Interviewer: The target is the bacterial copper resistance protein CopC: MKLRHRISAAASVALALWVAEPAAAHHSFAPYEPDVQFQLDGVVTKYQWLNPHVYIEMDVTDEHGETKHWLIEGANPGILNRVGWKWNMLAEGDRISVIVSPLRNGEPGALLKALRLEDGRIFSNGGPAGPARIPWDQPKEATP

The starting nanobody is: EVQLVESGGGLVQAGGSLRLSCVASGITSLSRVMAWYRQPPGNERDWVATIWGGVLQYADSVKGRFTVSRDNAKNTLYLQMNSLEPEDTATYYCWDPLRAIWGQGTLVTVSS

Every structure and binding effect here is a computed prediction, not a measurement.

What does L30I do in the binder's CDR1, numbering sequentially along the chain?

Designer: Leu30 only grazes the target's Glu63, and the mutation is predicted to be harmless, with no gain either. Ile30 makes no steady contact, so the shape of this side chain probably matters little. The parent sequence, meaning the best design so far, keeps leucine.

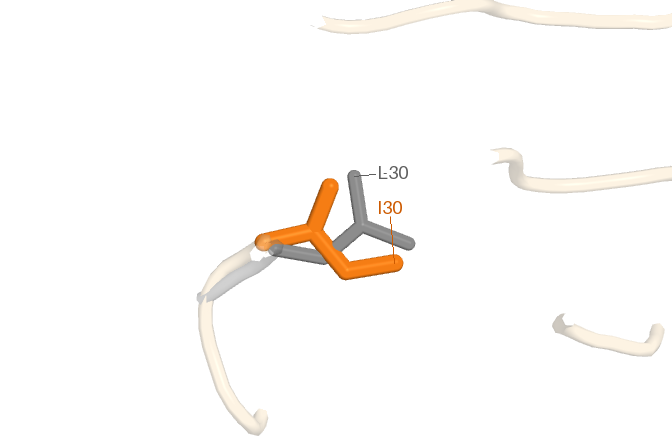
L30I is shown with the old side chain gray and the new one orange; target residues, blue in close-ups, are too distant to appear. Each close-up shows one of several predicted models, with close polar atoms joined by dashes; the description keeps to bonds found in a majority of the models.

Interviewer: What about Q57R, in CDR2?

Designer: Gln57 brushes the target's Asp35, Gln37 and Ile134. The design ranks worse and is dropped. The model cannot place it reliably, so contacts offer no explanation, but a nearby aspartate is evidently not enough to favor arginine.

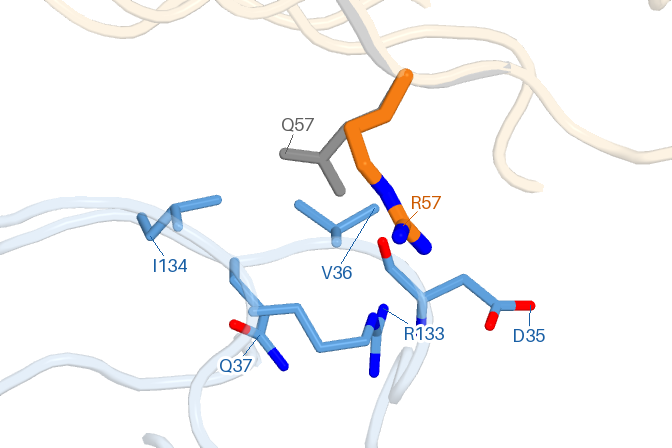
Q57R is overlaid on the parent pose beside target Asp35, Gln37, Arg133 and Ile134.

Interviewer: And W52L, in the same loop?

Designer: Trp52 rests against the target's Phe38, Gln39, Ile134 and Gln138. With leucine, computed binding goes down, so tryptophan stays. No dependable pose emerges; presumably leucine, though hydrophobic, cannot span the surface that the broad indole ring covers.

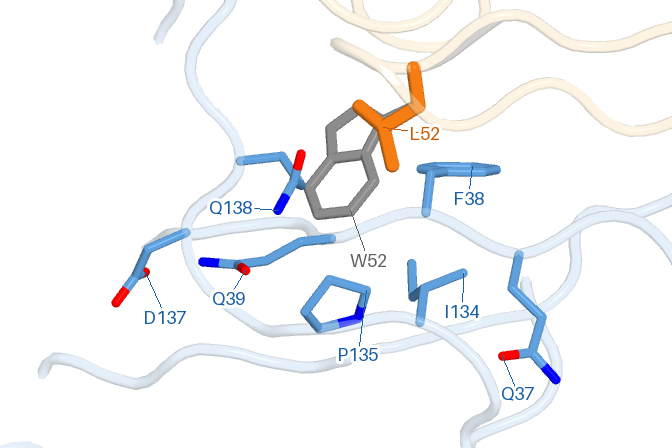
W52L is overlaid on the parent pose among target Phe38, Gln39, Ile134 and Gln138.

Interviewer: How does P97D fare in CDR3?

Designer: Pro97 has no steady contact with the target. The mutation is predicted to be harmful and is left out. The binding geometry becomes uncertain. Proline may help hold the loop's shape, or a charge may be unwelcome near the target's hydrophobic Phe38.

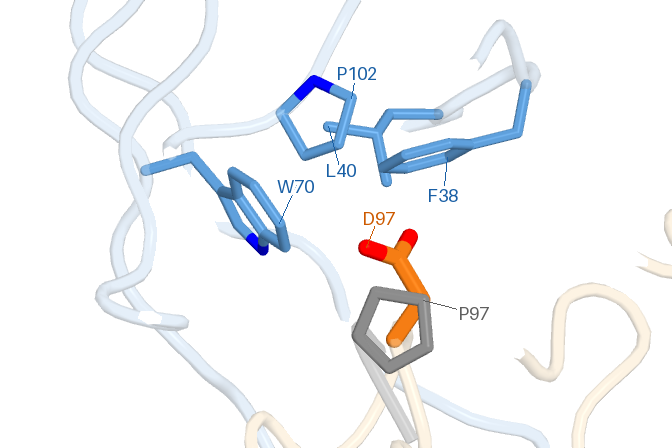
P97D is overlaid on the parent pose near target Phe38, Leu40, Trp70 and Pro102.

Interviewer: What happens with W95F, also in CDR3?

Designer: Trp95 lies against the target's Pro102. The phenylalanine design is less likely to bind, by the model, and is set aside. It has no trustworthy pose, but the result suggests that a smaller aromatic ring cannot stand in for the indole.

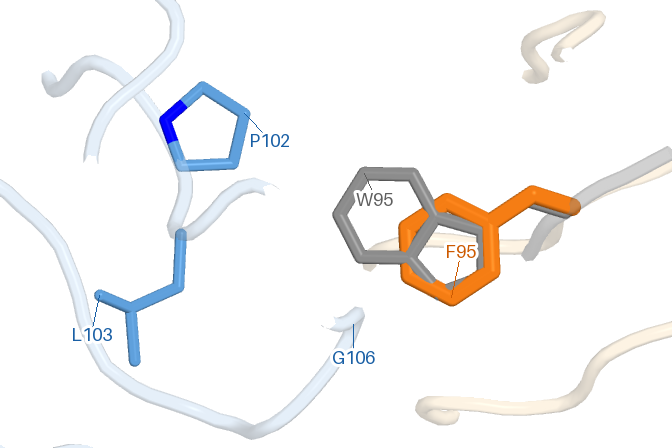
W95F is overlaid on the parent pose beside target Pro102, Leu103 and Gly106.

Interviewer: Back in CDR1, what does S31D do?

Designer: Ser31 makes no lasting contact with the target. The modelled interaction gets weaker with aspartate, so the parent sequence stands. The complex is too uncertain to read, though repulsion from the target's nearby Asp62 and Glu63 is plausible.

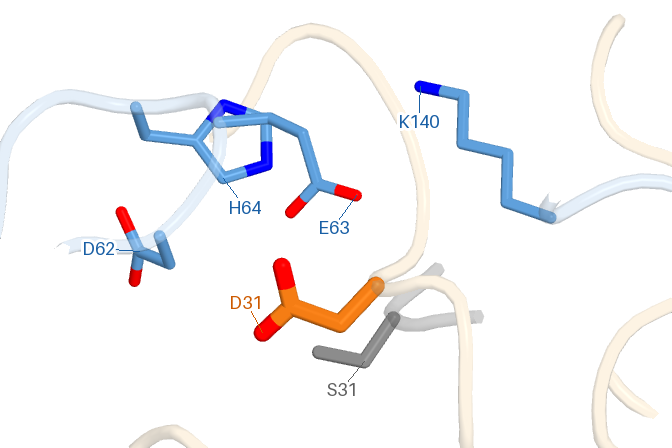
S31D is shown with target Asp62, Glu63, His64 and Lys140.

Interviewer: And G53F, in CDR2?

Designer: Gly53 just reaches the target's Pro139. This design ranks worse and is not kept. It finds no convincing placement. A bulky ring may crowd the site, or the loop may need a backbone shape that glycine adopts more easily.

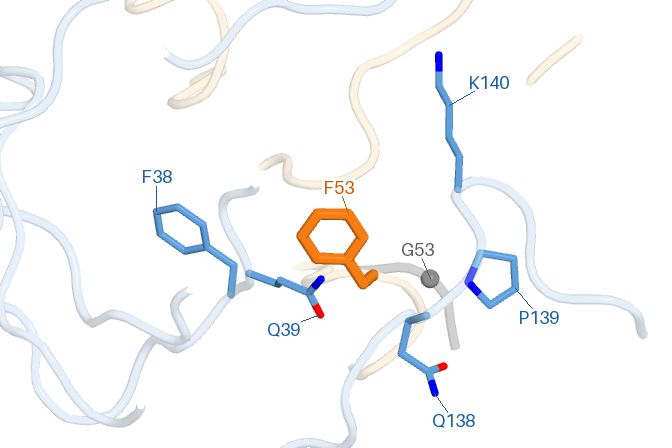
G53F is overlaid on the parent pose near target Phe38, Gln138, Pro139 and Lys140.

Interviewer: What comes of V55W, two positions along?

Designer: Val55 sits against the target's Ile134 and Gln138. Computed binding goes up sharply, and this becomes the parent sequence. Trp55 lies on the target's Ile134 and Pro135, nonpolar side chains that probably suit a large, flat ring. Elsewhere, binder Trp52 gains a hydrogen bond to the backbone of target Pro135, the backbone of binder Gly54 bonds to target Gln138, and binder Tyr37 meets target Val36. The whole loop seems to settle more snugly.

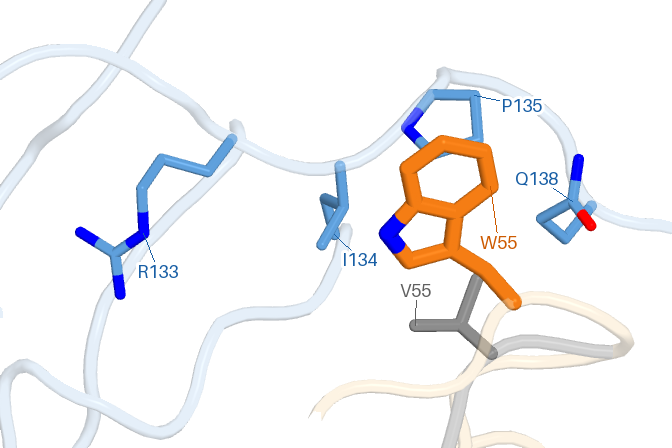
V55W is shown with target Arg133, Ile134, Pro135 and Gln138.

Interviewer: What about I51L, also in CDR2?

Designer: Ile51 has no steady partner on the target. The mutation is predicted to be helpful and joins V55W in the parent sequence. Leu51 has no such partner either, but neighboring Thr50 gains a hydrogen bond to the backbone of target Asp35. The benefit is probably indirect, through altered packing within the binder.

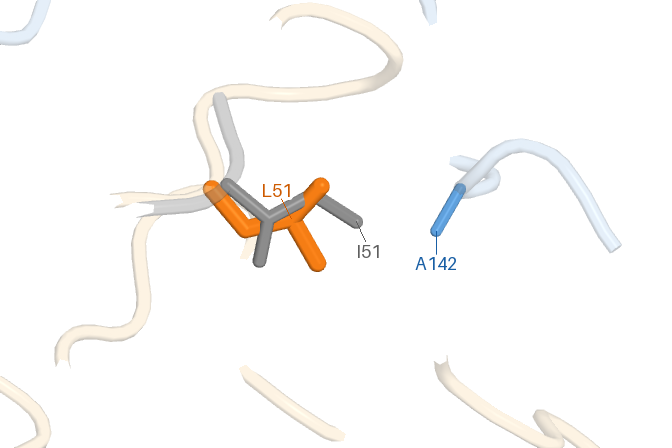
I51L is shown with target Ala142.

Interviewer: How does R32Y fare in CDR1?

Designer: Arg32 hydrogen-bonds to the backbone of target Gln138 and lies along target Pro139 and Lys140. The modelled interaction gets much weaker, so arginine stays. There is no reliable pose to inspect, but a rigid tyrosine probably cannot reproduce the way arginine's flexible chain delivers a hydrogen-bond donor to that backbone.

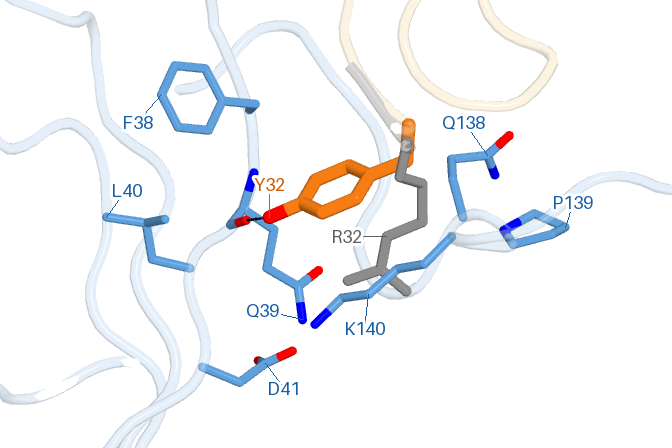
R32Y is shown with target Phe38, Gln138, Pro139 and Lys140.

Interviewer: And R99Y, in CDR3?

Designer: Arg99 has only a glancing contact with the target's Lys68. The design is far less likely to bind, by the model, and is discarded. Its placement is uncertain, and that faint contact does not explain the loss. Positive charge may matter near the target's acidic loop around Asp62 and Glu66.

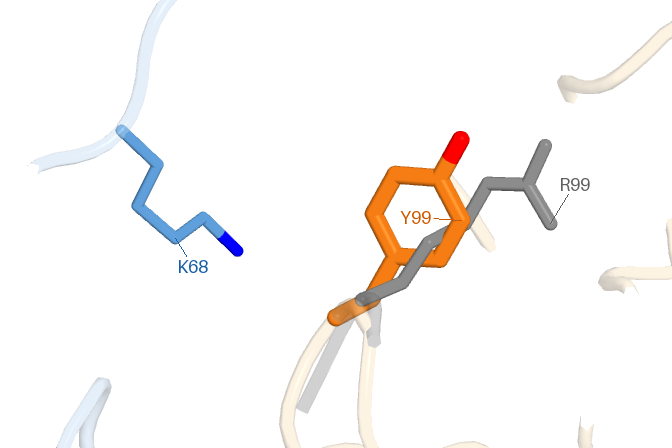
R99Y is overlaid on the parent pose beside target Lys68.

Interviewer: What does W95E do?

Designer: In the current parent sequence, Trp95 touches the target's Glu33, Val36 and Pro102. Glutamate ranks far worse and is rejected. No clear binding mode remains. It likely gives up nonpolar packing while bringing a like charge toward target Glu33. Together with W95F, this points to a need for tryptophan's large surface.

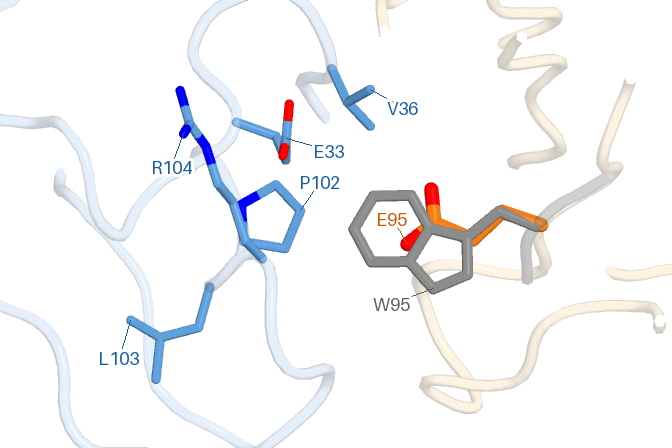
W95E is overlaid on the parent pose near target Glu33, Val36 and Pro102.

Interviewer: What about L98I, further along CDR3?

Designer: Leu98 leans on the target's Phe38, and its backbone hydrogen-bonds to target Lys68. Computed binding is about unchanged, and the parent sequence keeps leucine. Ile98 preserves both contacts, although binder Thr50 loses its bond to target Asp35. A similarly sized hydrophobic side chain apparently serves as well.

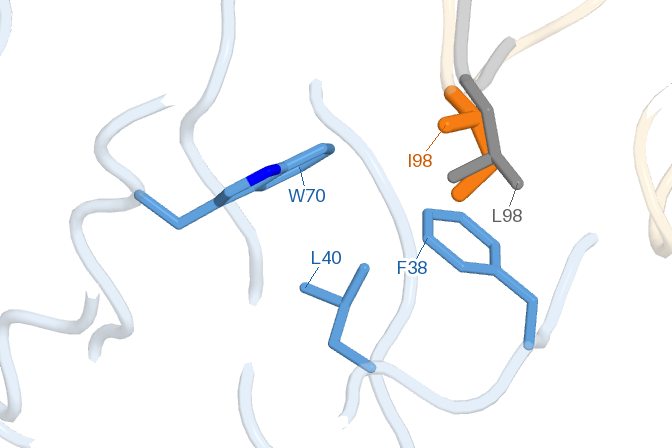
L98I is shown with target Phe38, Leu40 and Trp70.

Interviewer: Returning to CDR2, what happens with G53R?

Designer: Gly53 now skims the target's Gln138, Pro139 and Ala142. Arginine is predicted to be harmful, so glycine remains. Arg53 finds no steady partner, and binder Arg32 loses its hold on target Gln138, Pro139 and Lys140. As with phenylalanine, a large side chain seems to disturb the fit here.

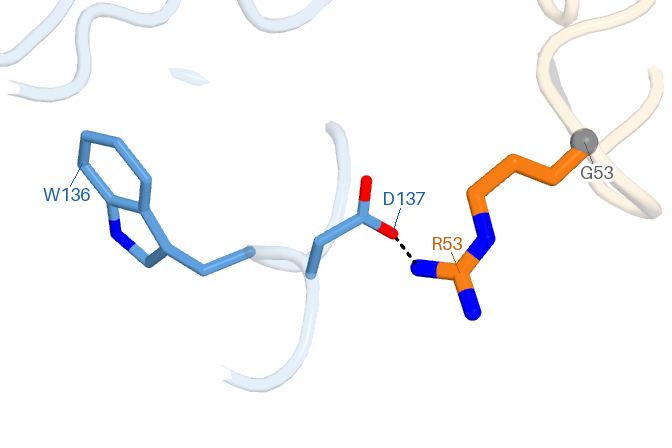
G53R is shown in the new pose, with the parent overlaid, near target Trp136 and Asp137.

Interviewer: And S31N, in CDR1?

Designer: Ser31 still lacks a steady target contact. The modelled interaction gets much stronger, and S31N enters the parent sequence. Asn31 nestles against the target's Asp62 and hydrogen-bonds to it. Binder Ile27 and the backbone of Ser29 now engage target His64, while the backbone of binder Leu30 bonds to target Lys140. In exchange, binder Arg32 leaves target Pro139, and binder Tyr37 loses target Glu33.

Asparagine resembles aspartate in shape but is neutral and can donate a hydrogen bond to a carboxylate. That may explain the contrast with S31D, although the two mutations start from different parent sequences.

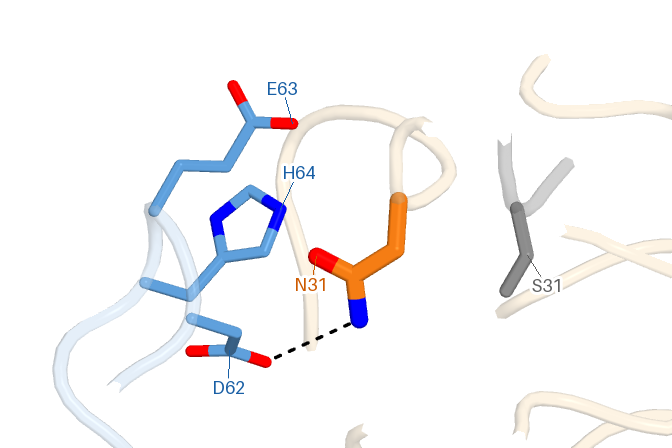
S31N is shown with target Asp62, Glu63 and His64.

Interviewer: How does L98G fare in CDR3?

Designer: Leu98 now rests on the target's Asp62. With glycine, computed binding goes down steeply, so leucine is retained. The model settles on no credible pose. Since isoleucine is tolerated in an earlier parent sequence, the likely cost is lost bulk, perhaps along with a floppier loop.

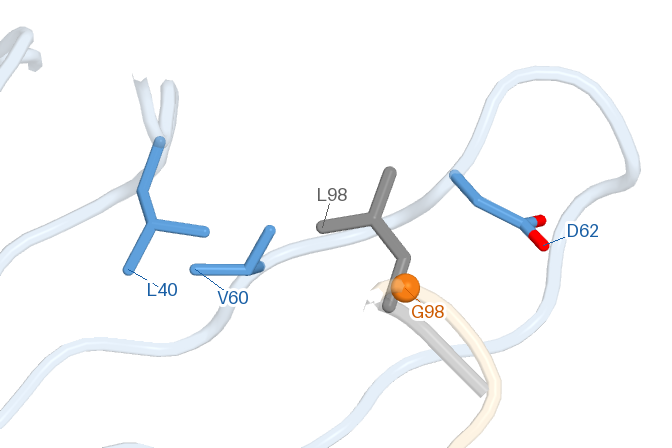
L98G is overlaid on the parent pose near target Leu40, Val60 and Asp62.

Interviewer: What does S29T do in CDR1?

Designer: Ser29 hydrogen-bonds to the target's Lys140 and, through its backbone, to target His64. The design ranks about the same, so serine stays. Thr29 keeps both bonds, probably because it also carries a hydroxyl. Binder Asn72 gains a hydrogen bond to target Glu141, without evident benefit.

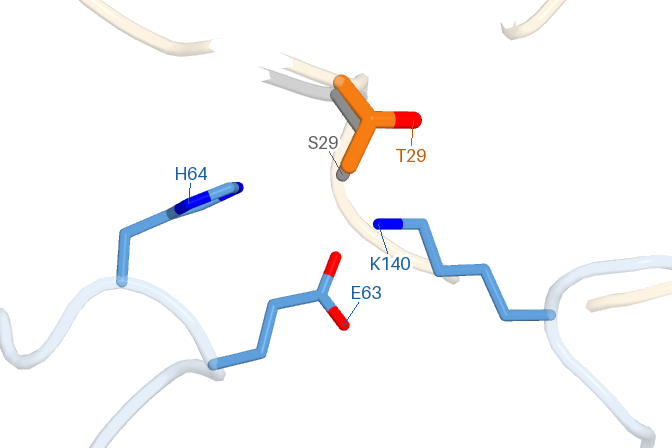
S29T is shown in the new pose, with the parent overlaid, near target Glu63, His64 and Lys140.

Interviewer: Which design is best overall?

Designer: The one carrying S31N, I51L and V55W ranks far better than the start, and its interface is predicted with confidence. Its sequence is: EVQLVESGGGLVQAGGSLRLSCVASGITSLNRVMAWYRQPPGNERDWVATLWGGWLQYADSVKGRFTVSRDNAKNTLYLQMNSLEPEDTATYYCWDPLRAIWGQGTLVTVSS

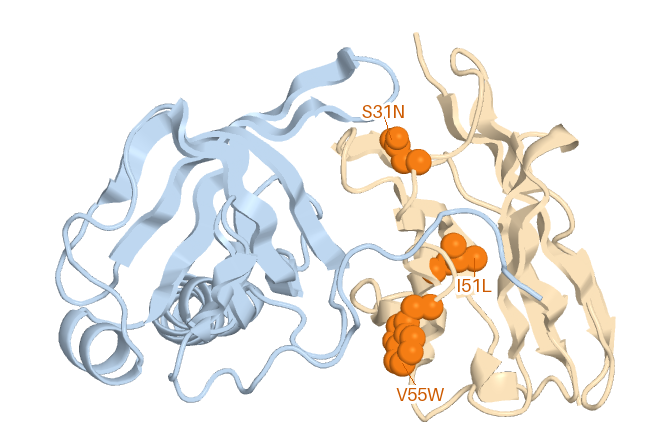
The final complex shows the target in pale blue and the binder in pale orange, with the S31N, I51L and V55W side chains as orange spheres.

Interviewer: What does this target want from a binder?

Designer: The predictions favor large aromatic surfaces on its nonpolar patches. Binder Trp52 and Trp55 together cover target Phe38, Ile134 and Pro135, while binder Trp95 covers target Phe38, Pro102 and Gly106. Leucine at binder position 51 appears to help indirectly.

At the target's acidic loop, they favor hydrogen-bond donors and positive charge: binder Asn31 bonds to target Asp62, and binder Arg99 forms a salt bridge with it in the final model. The binder also does best with arginine at 32, reaching the backbone of target Gln138, and a bulky aliphatic side chain at 98. Its positions 29 and 30 tolerate conservative swaps.

On the binder, the predictions argue against shrinking Trp52 or Trp95, putting bulk at Gly53, removing the Leu98 side chain, or trading Arg32 or Arg99 for tyrosine. They also disfavor arginine at 57 and acidic residues at 31, 95 and 97.